Researcher: The target is an ABC transporter domain-containing protein, possibly just one domain of it.

Target sequence: MIRVDNISKERGKFNLDNISFELKEGFIMGLVGPNGSGKTTLIKMLLGLIKADKGEIKIFDKDIFKEEIYVKDNIGFVFDNLNFYGHLNVKDFKKIVSKSYSKFDSNLFDSYLRRFGIHKKLYIGELSKGEAIKLMIANAISHDAKLLILDEPTAGLDPIIRKDILKLLQEAIEDGNRSVIISTHITSDLDGIADYITFINKGKLIFSQDMEEIKERYRIFRGLKEELEESKLNFISTKETKYYMEGLFINEKGLNNENISIPTLEDIMFHYVKEEK

Starting minibinder: MLSEEEYIRYLREIQRANIKLLDIIEAVLKDEDLSEEERKEILEFRRRVARAIIKSAPALYFNR

Modelled complex:
């Protein structure tokens, strides 16, 4: 579905250095990293807004700059700020999108609007973030997009609406012919839905692995300072809290004791970002 | 030479103009005197205008 081979971009704030990963059909990939890490630059490249200085990107086995119409027709970009449509109502928006795509399913789109409680006379500028994201997901599915790309879709939403959106993404991949890239700094959203994680920091790929492999590979040690020192583990980084020491490590030897547990994605991200200091 | 801010401003203006153009195209399509060939050409033009509106959205989003 997606193959990114050794791409680099070196323009001021847009630094990516030798990024490689892939995503197959039917999976959800979380694109994670702190703000300024290069996630937005990568998304812009996948959308054909920025060309890499080196390397190549293939989507649906095609170069987006050589097969632009085909690739872009099969991508659904989902975002929350629709202010530039703000004077249109939902009915007007539907008229535009239904005429833009040859495979637009108007009945499916209407069924999503009913499910979400989005009235056709509601102005686009009056939609909540949650409604805007849901509207854009409905649009992408209704024109049979094969790849959904979402930029921080759950940021600032209450937990119930966040779960609704994540459930919609899980439903969107159920037929096995659609994939999702979700860019987020809210790592707890990805626990339970993401199949793959691509972690980028300071323009470099930290890892791109399936979620099960991440859970098998990484461990977190928590204990007294003396216990941590006696462990003789090679920590990626350590953190001191009021009551204990914490260290992230790769568990190559399969150790298991009371001080060792499976880290969250947040734990992993924290320790890798801290390591760079 | 256009700055990035000027380019984004023109994209917004073009998008607004294209939205208005869609309304004009719909009015033209109600003309029953159109030949089948004229109708097909106008429908394809409508599709291209609608696509231009939709395809400009990511650039406008990232430069809001």

All structures and binding effects here are computed predictions, with no measurements behind them.

Is the R64A mutant predicted to improve on the starting design?

Modeller: No, it is roughly equal. The binder's last residue, Arg64, rests against target Asn81, which alanine only grazes. That contact seems dispensable, and the starting design remains the running best.

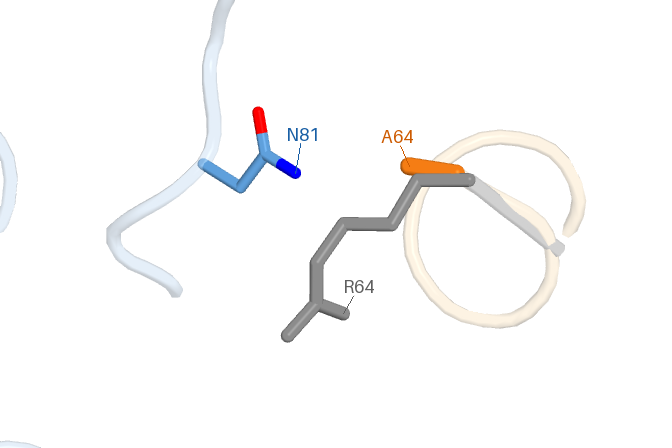
R64A beside target Asn81, with the old side chain gray, the new one orange and target residues blue. In every panel, a dashed line is a polar contact in that particular model; the description keeps to bonds found in a majority of the models.

Researcher: What does Y61M do to binding?

Modeller: It is predicted to impair binding severely. Tyr61, in the binder's second helix, lies against target Phe77, Phe79, Asn81 and Asp151, and hydrogen-bonds to Asp151. The mutant has no reliable placement, probably because methionine offers neither the ring nor the hydroxyl. Tyr61 stays.

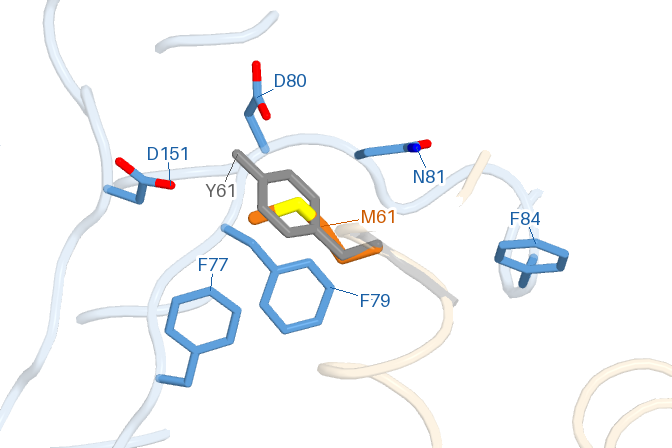
Y61M among target Phe77, Phe79, Asp80, Asn81, Phe84 and Asp151.

Researcher: How does F62R alter the interaction?

Modeller: The predicted interaction is greatly diminished. Next along the helix, Phe62 nestles among target Thr40, Ile43, Lys44, Leu47, Leu49 and Phe77. With arginine, the binder's position becomes uncertain. A positive charge likely suits neither these mostly greasy surroundings nor Lys44, so Phe62 stays.

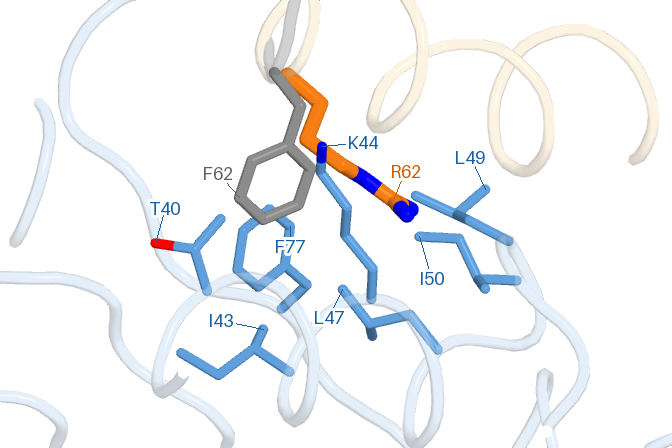
F62R laid onto the earlier design's pose, with target Thr40, Ile43, Lys44, Leu47, Leu49, Ile50 and Phe77.

Researcher: With L22E and L60F, would the binder hold on more firmly?

Modeller: No, less firmly, by prediction. Leu22 in the first helix brushes target Ile96, and Leu60 in the second leans on target Phe84. The mutant's pose is too uncertain to interpret. Charge near Ile96 or a rigid ring near Phe84 could be responsible, and neither edit is kept.

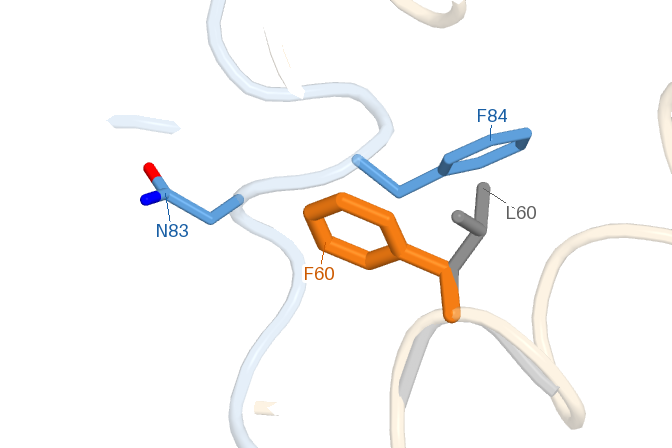
L60F near target Asn83 and Phe84.

Researcher: Is A50I predicted to beat the running best?

Modeller: No, it is a step backward. Ala50 in the second helix sits against target Lys99 and Ser100. No dependable arrangement emerges with isoleucine, whose branched side chain may be too bulky there. Alanine stays.

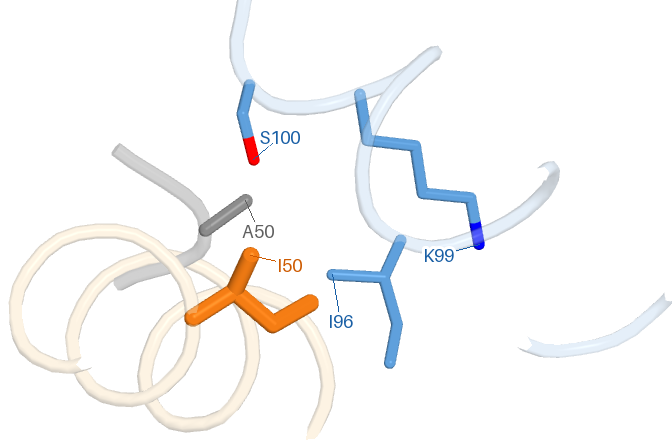
A50I by target Ile96, Lys99 and Ser100.

Researcher: What effect does A57M have?

Modeller: It enhances predicted binding. In the second helix, Ala57 touches target Phe84, whereas methionine reaches target Tyr85. Binder Arg12 and Gln15 also settle against Phe84, which binder Leu60 leaves, and Gln15 hydrogen-bonds to Tyr85. A long, flexible, nonpolar side chain seems to suit this aromatic patch. This mutant becomes the running best.

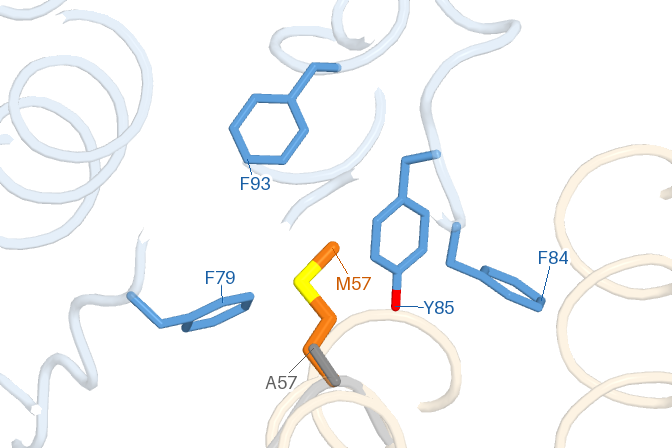
A57M with target Phe79, Phe84, Tyr85 and Phe93.

Researcher: How does R51E change the interaction?

Modeller: The modelled interaction is diminished. Arg51 in the second helix forms a salt bridge with target Asp73 and a hydrogen bond to the backbone of target Ser100. Glutamate leaves the docking uncertain, plausibly because it puts negative charge beside Asp73. Arg51 stays.

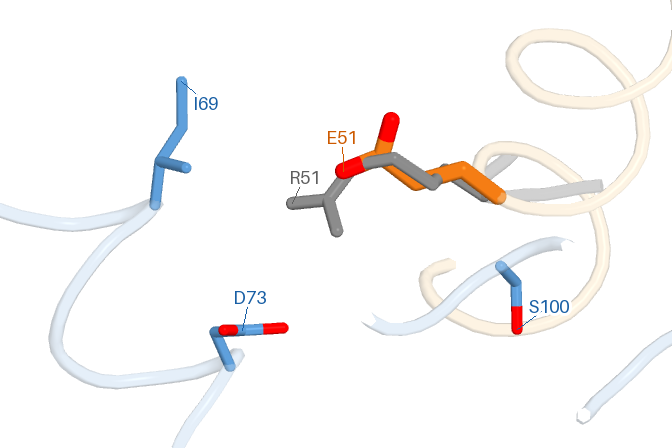
R51E near target Ile69, Asp73 and Ser100.

Researcher: Would E26R give a firmer hold?

Modeller: No, the expected hold is weaker. Glu26 in the first helix forms a salt bridge with target Lys99. Arginine gives that up and sits near target Lys95, a like charge. A bridge gained between binder Lys55 and target Asp73 apparently cannot compensate, so Glu26 stays.

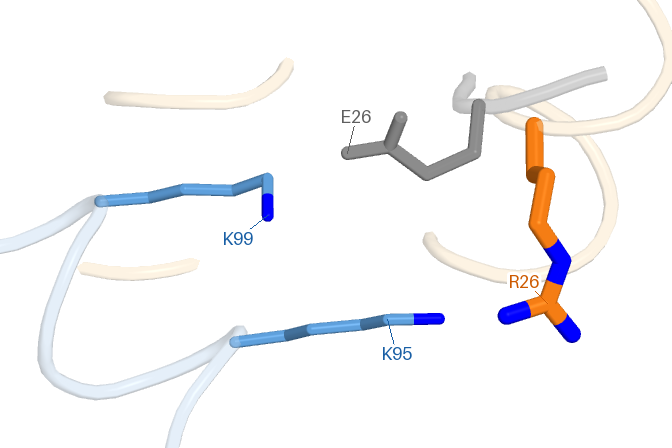
E26R with target Lys95 and Lys99.

Researcher: Are R47K and I54V together predicted to be an improvement?

Modeller: Yes, and this is the new running best. Both lie in the second helix. Arg47 skims target Lys99, and lysine skims both Lys99 and Ser102. Ile54 meets target Ile96, Val97, Ser100 and Tyr101, and the smaller valine keeps all but Ile96. Binder Ala50 loses a backbone hydrogen bond to Ser100. These contacts don't explain the gain, and neither edit can be credited alone.

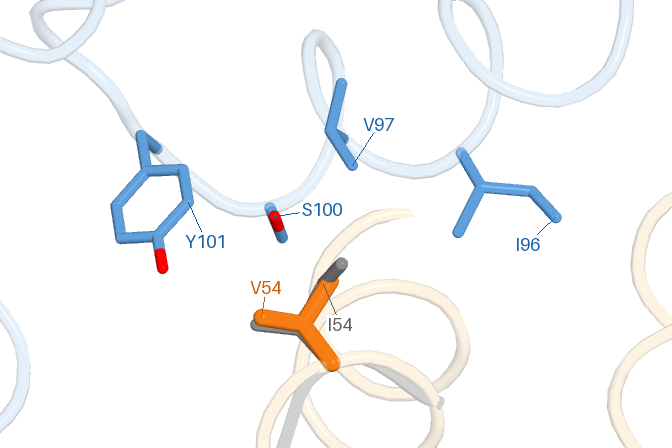
I54V among target Ile96, Val97, Ser100 and Tyr101.

Researcher: What do K55Y and A59V do to binding?

Modeller: They enhance it in the prediction, and both join the running best. In the second helix, Lys55 hardly reaches target Lys72, while tyrosine lies against both Glu68 and Lys72. Position 59 only grazes target Leu49, before and after. Binder Ile19 gains target Leu88 and Ile96, and binder Arg51 gains target Ile69, while the first helix loses contacts with target Phe84. The ring's broad surface may help, but its effect isn't separable from the valine's.

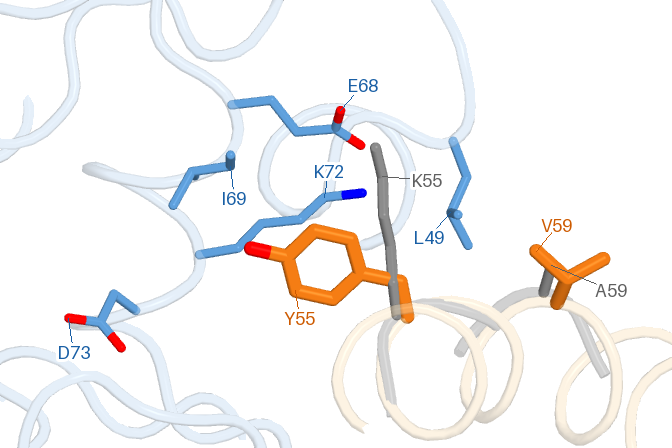
K55Y and A59V with target Leu49, Glu68, Ile69, Lys72 and Asp73.

Researcher: How does F62W affect the interaction?

Modeller: The predicted interaction is essentially unaltered. Tryptophan keeps phenylalanine's contacts with target Thr40, Lys44, Leu47, Leu49 and Phe77, and adds Ile43. The pocket seems to accept a larger ring without rewarding it, so Phe62 stays.

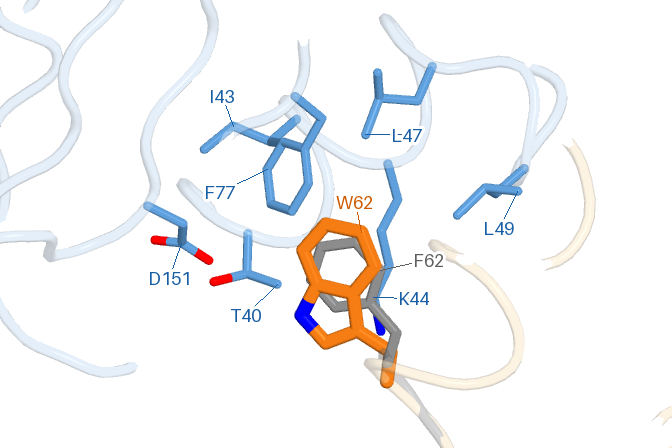
F62W among target Thr40, Ile43, Lys44, Leu47, Leu49, Phe77 and Asp151.

Researcher: Would the binder grip more firmly with F62I?

Modeller: No, the computed grip is weaker. Of the pocket's residues, isoleucine retains only target Lys44. The binder's first helix regains target Phe84, but binder Ile19, Met57 and Pro58 each lose a contact. Greasiness alone seems insufficient where an aromatic ring fits, and Phe62 stays.

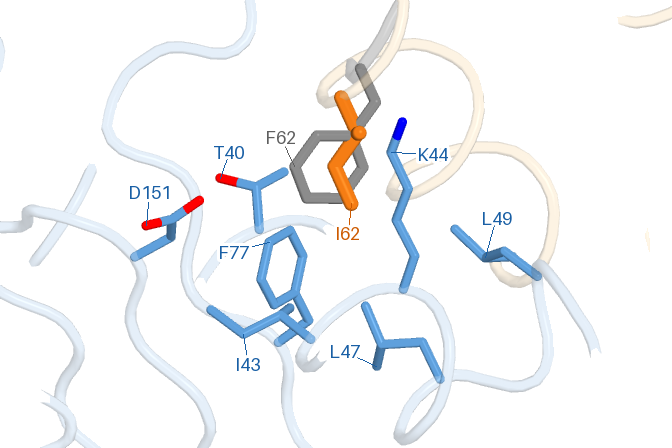
F62I among target Thr40, Ile43, Lys44, Leu47, Leu49, Phe77 and Asp151.

Researcher: Is L60M predicted to improve on the running best?

Modeller: Yes, and it is carried forward. Leu60 touches target Phe84, while methionine spans Phe84 and Tyr85. Binder Glu4 gains a salt bridge with target Arg11, and binder Arg12 and Gln15 return to Phe84, though binder Ile19, Met57 and Pro58 each shed a contact. Methionine's reach and flexibility may let it fit against both rings.

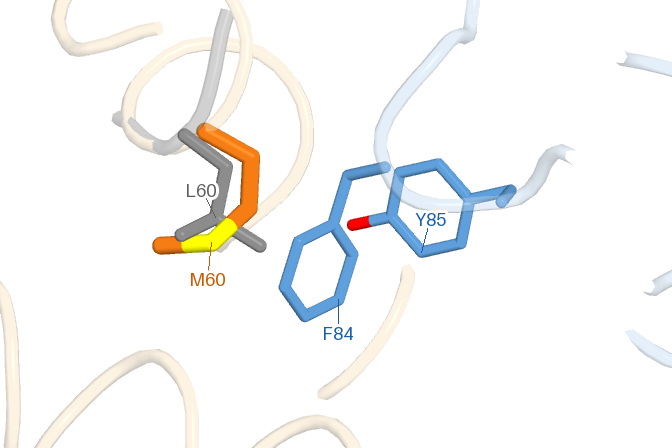
L60M against target Phe84 and Tyr85.

Researcher: What do V54L and M57E do together?

Modeller: They sharply impair predicted binding and are dropped. Leucine at 54 keeps target Ser100 and Tyr101 but loses Val97. Met57 now lies among target Phe79, Tyr85 and Phe93; glutamate trades Phe93 for Phe84 and hydrogen-bonds to Tyr85. Binder Glu4 also loses its salt bridge. Burying a charge among aromatic rings may cost more than a hydrogen bond repays, though the leucine could share the blame.

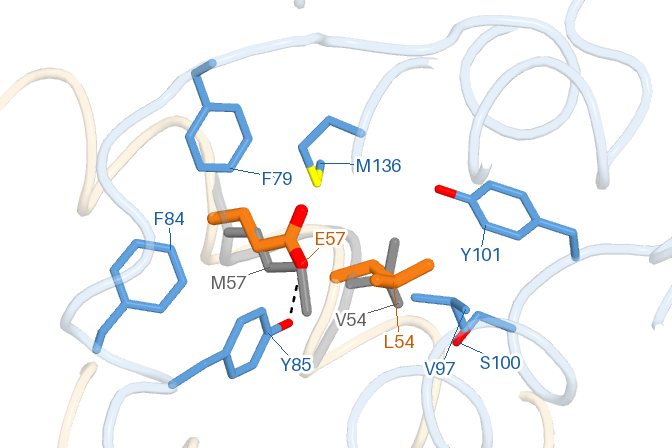
M57E and V54L with target Phe79, Phe84, Tyr85, Val97, Ser100, Tyr101 and Met136.

Researcher: How do R12D and Y55I alter the interaction?

Modeller: The predicted interaction is much diminished, and neither is kept. Arg12 in the first helix rests on target Phe84, which the short aspartate scarcely reaches. Tyr55 covers target Glu68 and Lys72, whereas isoleucine finds no lasting partner. Binder Gln15 and Arg16 also leave Phe84, and Glu4's salt bridge disappears. Both new side chains may be too short, but their effects can't be separated.

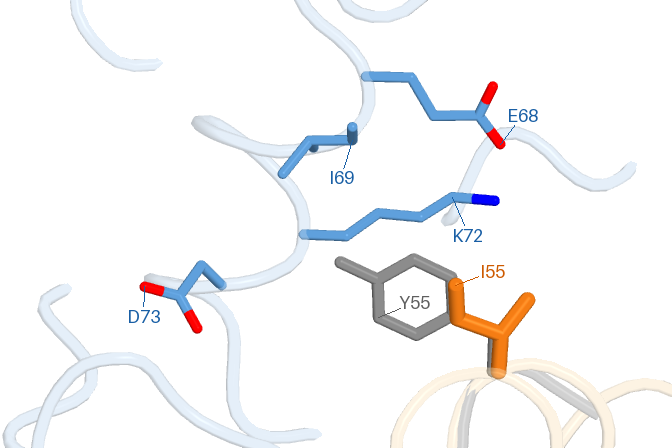
Y55I near target Glu68, Ile69, Lys72 and Asp73.

Researcher: Which design is best overall?

Modeller: The one carrying R47K, I54V, K55Y, A57M, A59V and L60M. It is predicted to bind far better than the start, with a confidently modelled interface.

Final sequence: MLSEEEYIRYLREIQRANIKLLDIIEAVLKDEDLSEEERKEILEFRKRVARAIVYSMPVMYFNR

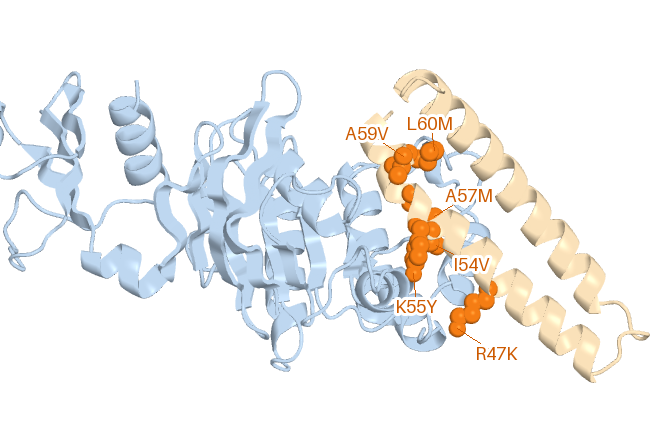
The final complex, with the target pale blue, the binder pale orange and side chains that differ from the start as orange spheres.

Researcher: What does this target want from a binder?

Modeller: The predictions favor a second helix anchored by aromatic residues: Tyr61 against target Phe77 and Phe79, with a hydrogen bond to Asp80 in the final model, and phenylalanine or tryptophan at 62 in the pocket by target Leu47 and Leu49. They favor methionines at 57 and 60 on the aromatic patch around target Tyr85, small Ala50 against target Ser100, Glu26 opposite target Lys99, and arginine over glutamate at 51. Val54, Tyr55 and Arg12 belong to the favored design, though each is only tested alongside another edit.

The predictions argue against losing the rings at 61 and 62, adding bulk at 50, reversing the charges at 26 or 51 and, less certainly, placing an acid at 57.